Engineer: How does this 64-residue minibinder sit on its target, a FliG C-terminal domain-containing protein from Pseudomonadota?

Target: KLAPLPENLVDVDDRSIQRLLQEVDSESLLIALKGAEQPLREKFLRNMSQRAADILRDDLANRGPVRLSQVENEQKAILLIVRRLAETGEMVIGSGEDTYV

Starting binder: MLSEEEKEEIISALEEIRSSFARVSRELRRELIENDDDLSFDVQDLDFEFGSTVRKIIRAVEND

A model of the two together, with the target as the first chain:
């Protein structure tokens, strides 16, 4: 069972999000973010160029209803990219730097 | 005035063009990044612009 975009992506460092954005096309991101909560949307938008962010904000506001299955498919595609980037060390997910006392 | 069939044909073609452009853009960005070429950010911006424009055109065709 594939989960939607994890909310803990909000906590991932900005460099990792920027790397992810280079692998995701604009349509896939738009559809996936239609199903995301506002903090996650802002995380992605903050890590884009002002021009791209303005376009995406406008598209999110103006895009009509999207089928839930389509949203889920695009979120799954992005999650697979996240997993690949994490496996290659190009993206850091979660805290491998947490210190337990 | 476009018939429903003509609208469907144009919209399908536009969606195929958008999909192909997205694929090429992604491939090109990967090459540019591998070469430390900041043009990759310009290509990313173009992908967003093109996608948005194609969606606007599709809406215009649907409403014609």
């Amino acid at each position: 069972k594939l989960a939607p975009l994890p909310e803990n992506l909000v906590d991932v460092d900005d460099r990792s999000i920027q790397r992810l954005l280079q692998e995701v096309d604009s349509e896939s991101l738009l559809i996936a973010l239609k199903g995301a909560e506002q903090p996650l949307r802002e995380k992605f938008l903050r890590n884009m160029s002002q021009r791209a962010a303005d376009i995406l904000r406008d598209d999110l506001a103006n895009r009509g209803p999207v089928r839930l299955s389509q949203v889920e498919n695009e979120q799954k595609a992005i999650l697979l990219i996240v997993r690949r980037l994490a496996e290659t060390g190009e993206m850091v997910i979660g805290s491998g730097e947490d210190t337990y006392v | 005035m476009l018939s429903e069939e003509e609208k469907e044909e144009i919209i399908s073609a536009l969606e195929e063009i958008r999909s192909s452009f997205a694929r090429v853009s992604r491939e090109l960005r990967r090459e540019l990044i591998e070469n430390d070429d900041d043009l990759s950010f310009d290509v990313q911006d173009l992908d967003f612009e093109f996608g948005s424009t194609v969606r606007k055109i599709i809406r215009a065709v649907e409403n014609d």

Analyst: All structures and binding outcomes here are computed, not measured. Binder helix 1 lies along target residues Q22 to E27, offering arginines to acidic side chains and backbone. Helix 2 sets F48 against a largely hydrophobic target patch, with salt bridges nearby.

Engineer: What does F41->W do in helix 2, where phenylalanine grazes target Q22?

Analyst: It is predicted to be neutral and is not kept. Tryptophan lies against target Q18 and Q22, but the added contact brings no evident gain.

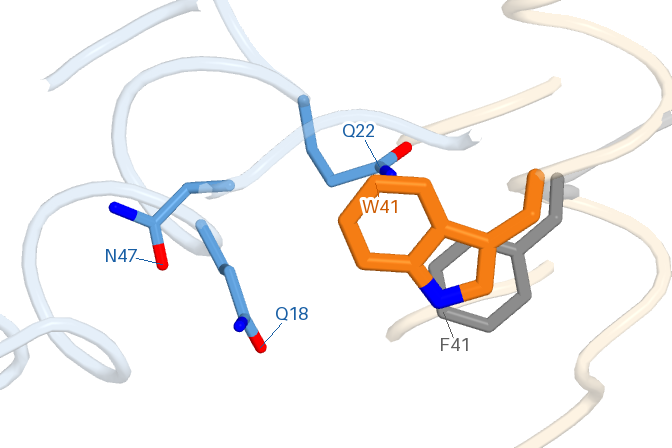
F41->W beside target Q18, Q22 and N47, with the old side chain gray, the new one orange and target residues blue. Throughout, dashed lines are the polar contacts of just the one model drawn; the text counts only contacts that most of the models share.

Engineer: And F48->S? That ring contacts target S26, L29, M48, A52, I55 and L56.

Analyst: The mutant comes out far behind in the prediction. The binder has no reliable placement, probably because small, polar serine cannot cover the hydrophobic patch.

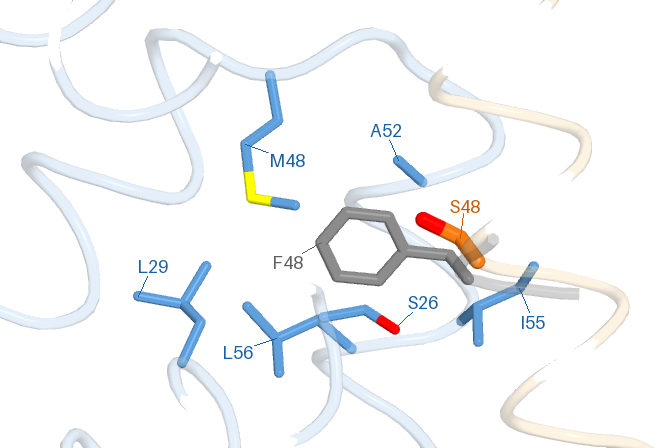
F48->S with target S26, L29, M48, A52, I55 and L56.

Engineer: E49 in helix 2 rests against target I55 and forms a salt bridge with R51. What about E49->R?

Analyst: That is predicted to be severely damaging. No dependable binding arrangement emerges. Reversing the charge likely turns attraction to target R51 into repulsion.

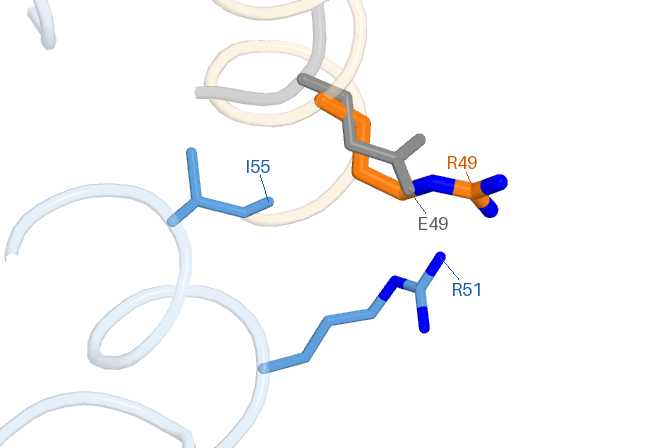
E49->R with target R51 and I55.

Engineer: How does R30->K fare, given that this helix 1 arginine pairs with target E23?

Analyst: It is inferior by the score. Lysine finds no lasting contact, and binder R55 loses its packing against target L30. Positive charge alone seems insufficient here.

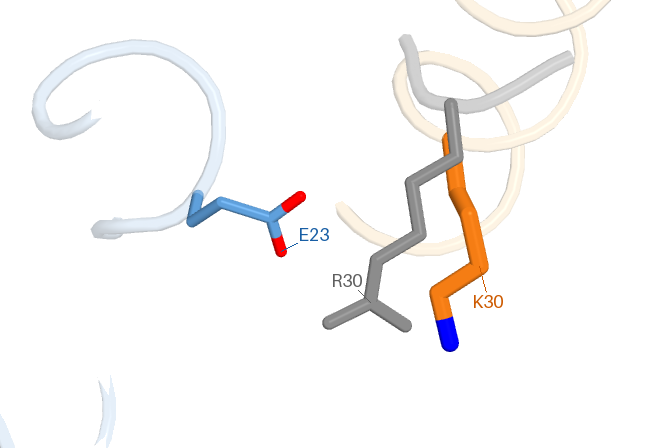
R30->K with target E23.

Engineer: Next door, R29 hydrogen-bonds to the backbone of target Q22 and V24. What happens with R29->G?

Analyst: It is predicted to be strongly deleterious. The binder's position becomes uncertain. Glycine has no side chain to make those bonds and may also loosen the helix.

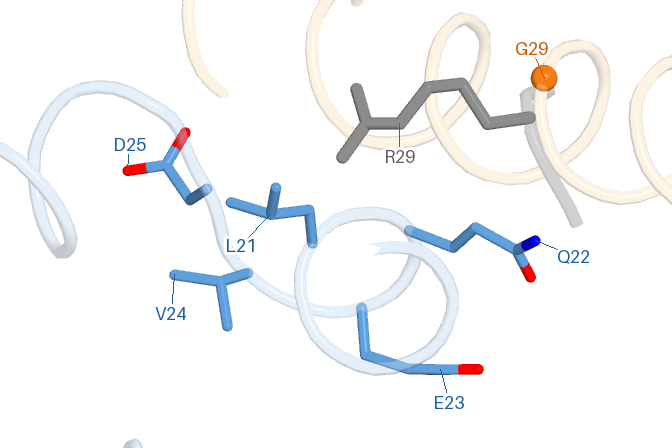
R29->G with target L21, Q22, E23, V24 and D25.

Engineer: What about S40->N, where the helix 2 serine just brushes target Q22?

Analyst: This mutant comes out behind in the prediction. It cannot be placed with confidence. Asparagine may be too bulky, though so slight an original contact explains little.

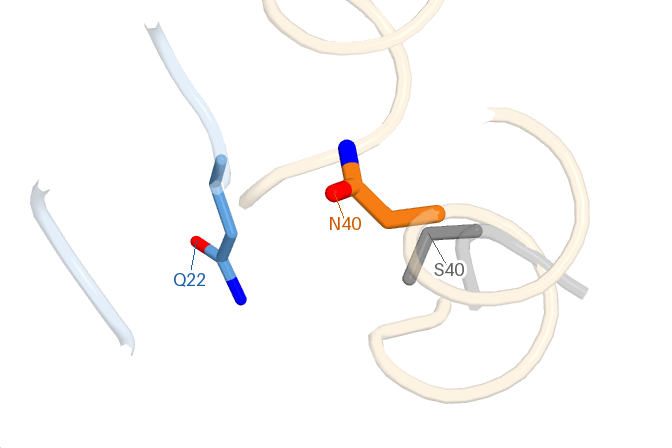
S40->N with target Q22.

Engineer: R18 in helix 1 leans on target E27. How does R18->I compare?

Analyst: It is predicted to be damaging. Isoleucine hardly reaches E27, and binder S52 loses its hydrogen bond to target D59. A long, positive side chain probably suits this acidic area better.

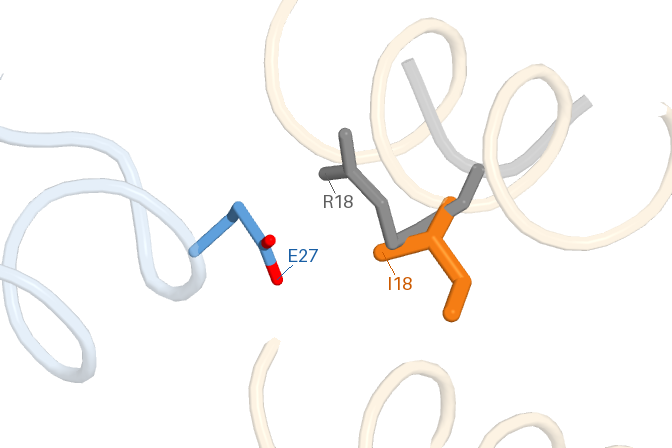
R18->I with target E27.

Engineer: Still on the starting design, what about D47->E? This helix 2 aspartate makes backbone-mediated hydrogen bonds with target S26.

Analyst: The edit is predicted to be beneficial and gives the best design so far. Glutamate packs against target D25 and S26, bonding to both the backbone and side chain of S26. Its extra reach apparently outweighs the like charge of nearby D25.

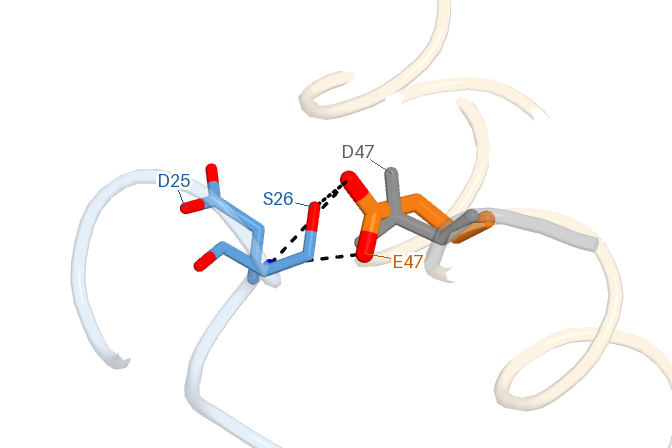
D47->E with target D25 and S26.

Engineer: With E47 carried forward, binder R30 pairs with target E23 but lies near positive target R84. What does R30->H do?

Analyst: It is predicted to be tolerated, without gain, so arginine stays. Histidine packs against and hydrogen-bonds to E23, while binder R29 gains a bond to target Q22. Given the lysine result, engaging E23 may matter more than charge.

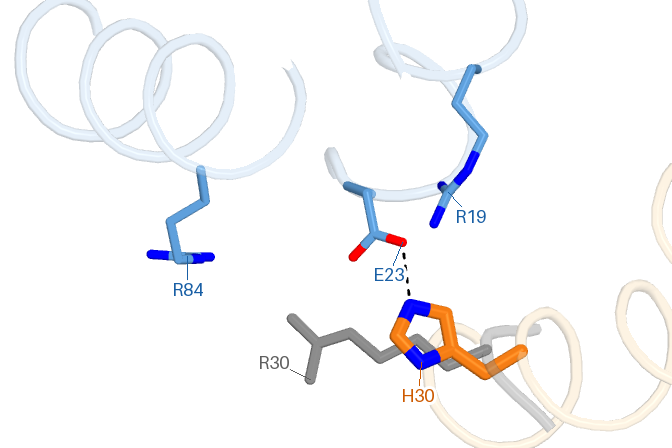
R30->H with target R19, E23 and R84.

Engineer: And F41->W on this background, where the phenylalanine now rests on target Q22?

Analyst: It comes out level in the prediction and is dropped. Tryptophan again spans target Q18 and Q22, suggesting room for a larger ring but little reward.

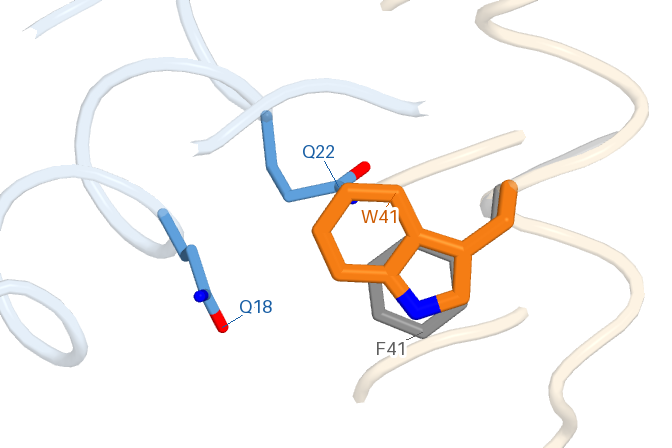
F41->W with target Q18 and Q22.

Engineer: Binder V24 in helix 1 makes no consistent target contact. What comes of V24->K?

Analyst: The mutant is superior by the score and becomes the best design so far. Lysine also stays off the target, although binder R29 gains a hydrogen bond to target Q22. The contacts offer no direct explanation; lysine may favor the helix more than branched valine does.

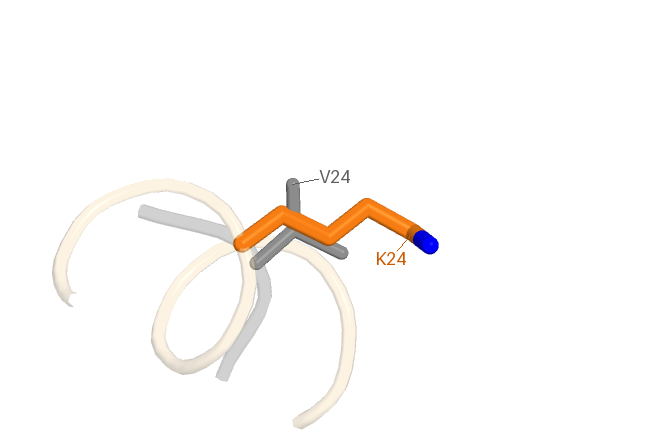
V24->K on the binder, with no target residue close enough to draw.

Engineer: With K24 and E47 in place, what about A22->N? This helix 1 alanine sits against target D25.

Analyst: It is predicted to be highly deleterious. Asparagine only skims target D25, S26 and E27. Binder F48 gains contact with target L56, but binder R26 loses packing against target E23, and binder R29 loses packing and a hydrogen bond with target Q22. The larger residue may push helix 1 away.

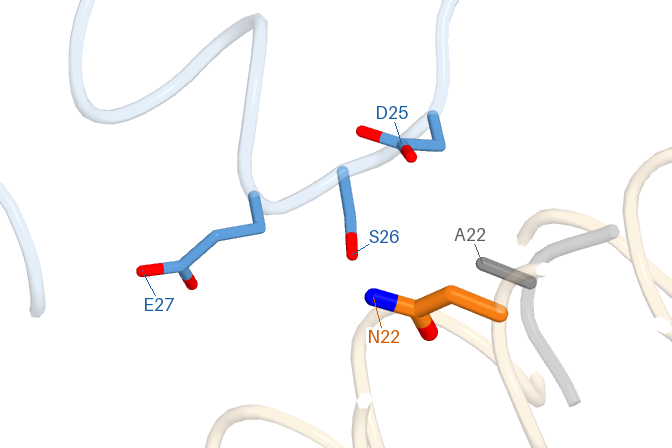
A22->N with target D25, S26 and E27.

Engineer: In the best design so far, F48 touches target S26, L29, M48 and A52. How does F48->W do?

Analyst: It is predicted to be neutral and is left out. Tryptophan adds target I55 and L56 to those contacts, while binder E49 loses touch with I55 and binder R55 no longer lies near target R63. Wider coverage alone seems not to help.

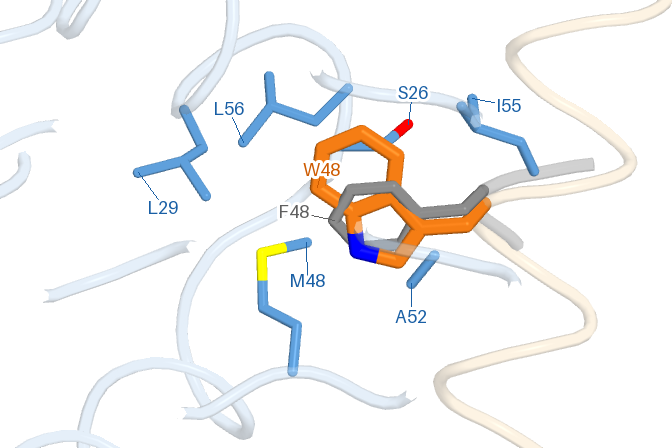
F48->W with target S26, L29, M48, A52, I55 and L56.

Engineer: And F48->V, replacing the same ring with the same contacts?

Analyst: That comes out ahead in the prediction and is carried forward. Valine nestles against target A52, I55 and L56. Binder I33 gains contact with target R19, while binder E49 loses target I55. Taken with serine and tryptophan, this suggests that the site needs hydrophobicity and that a compact group lets the helices settle better.

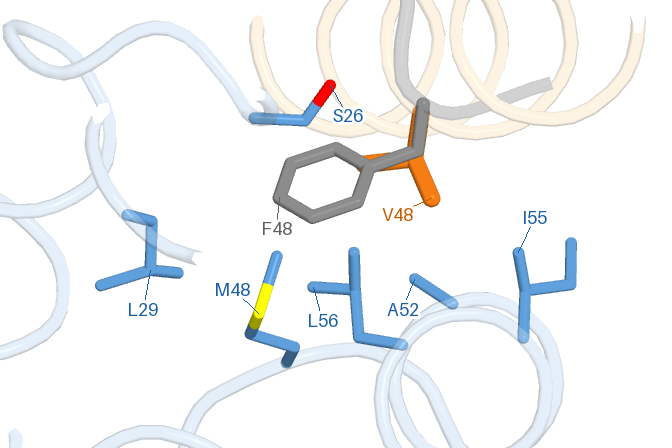
F48->V with target S26, L29, M48, A52, I55 and L56.

Engineer: With V48 added, S40 still only grazes target Q22. What does S40->T do?

Analyst: It is inferior by the score. Threonine makes fuller contact with Q22, which does not explain the decline. Since asparagine also falls behind, the position may prefer a small residue.

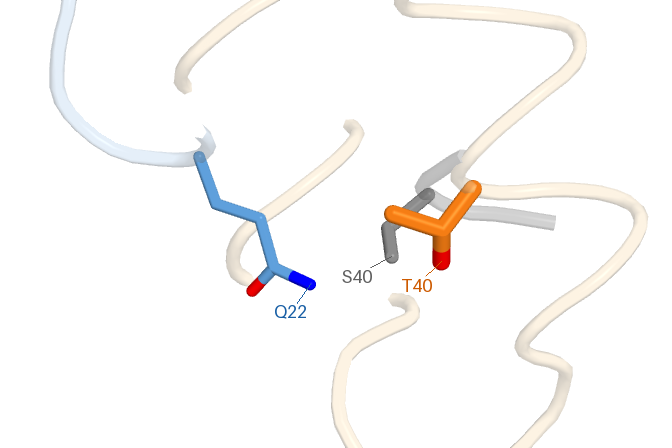
S40->T with target Q22.

Engineer: S52 in helix 2 now lightly touches target I55 and D59. What about S52->G?

Analyst: It is predicted to be neutral, so serine remains. Glycine keeps those faint contacts, while binder E49 gains packing against target I55 and binder R55 against target D59. The hydroxyl appears dispensable.

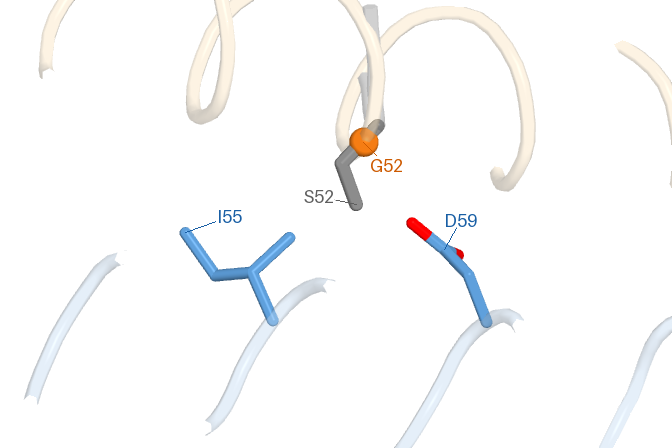
S52->G with target I55 and D59.

Engineer: And I33->A, where the helix 1 isoleucine lies against target R19 and Q22?

Analyst: That is predicted to be deleterious and is not kept. Alanine has no persistent target contact, although binder R29 gains a bond to the backbone of target V24. It is probably too short to replace the lost packing.

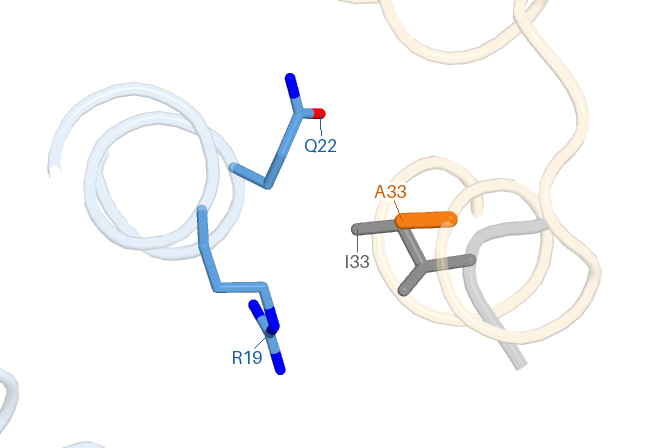
I33->A with target R19 and Q22.

Engineer: Which design is best overall?

Analyst: The one carrying V24->K/D47->E/F48->V. It comes out far ahead of the start in the prediction, with a confidently modelled interface.

Final binder: MLSEEEKEEIISALEEIRSSFARKSRELRRELIENDDDLSFDVQDLEVEFGSTVRKIIRAVEND

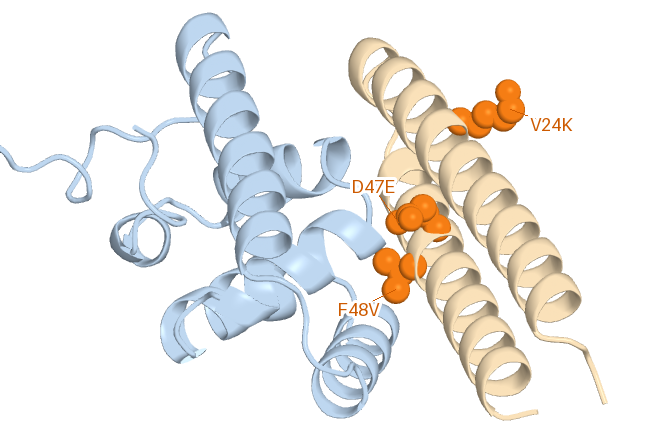
The final complex, with the target pale blue, the binder pale orange and the side chains from V24->K/D47->E/F48->V as orange spheres.

Engineer: What does this target want from a binder?

Analyst: On helix 2, the predictions favor a hydrophobic residue at 48, with valine the best tried, against target A52, I55 and L56. They also favor glutamate at 47 to bond with target S26 and at 49 to pair with target R51. Binder R55 bridges target E27 and D59, though no edit tests it.

On helix 1, they favor arginine at 18 beside target E27 and at 29 for the backbone of target Q22. Position 30 takes arginine or histidine to engage target E23, position 22 suits a small alanine, and 33 suits isoleucine's bulk. Lysine at 24 is predicted to help without touching the target.

The predictions argue against a small polar residue at binder position 48, positive charge at 49, lysine at 30, larger residues at 22 or 40, and shorter ones at 18, 29 or 33. Bigger rings at 41 or 48 bring no predicted gain.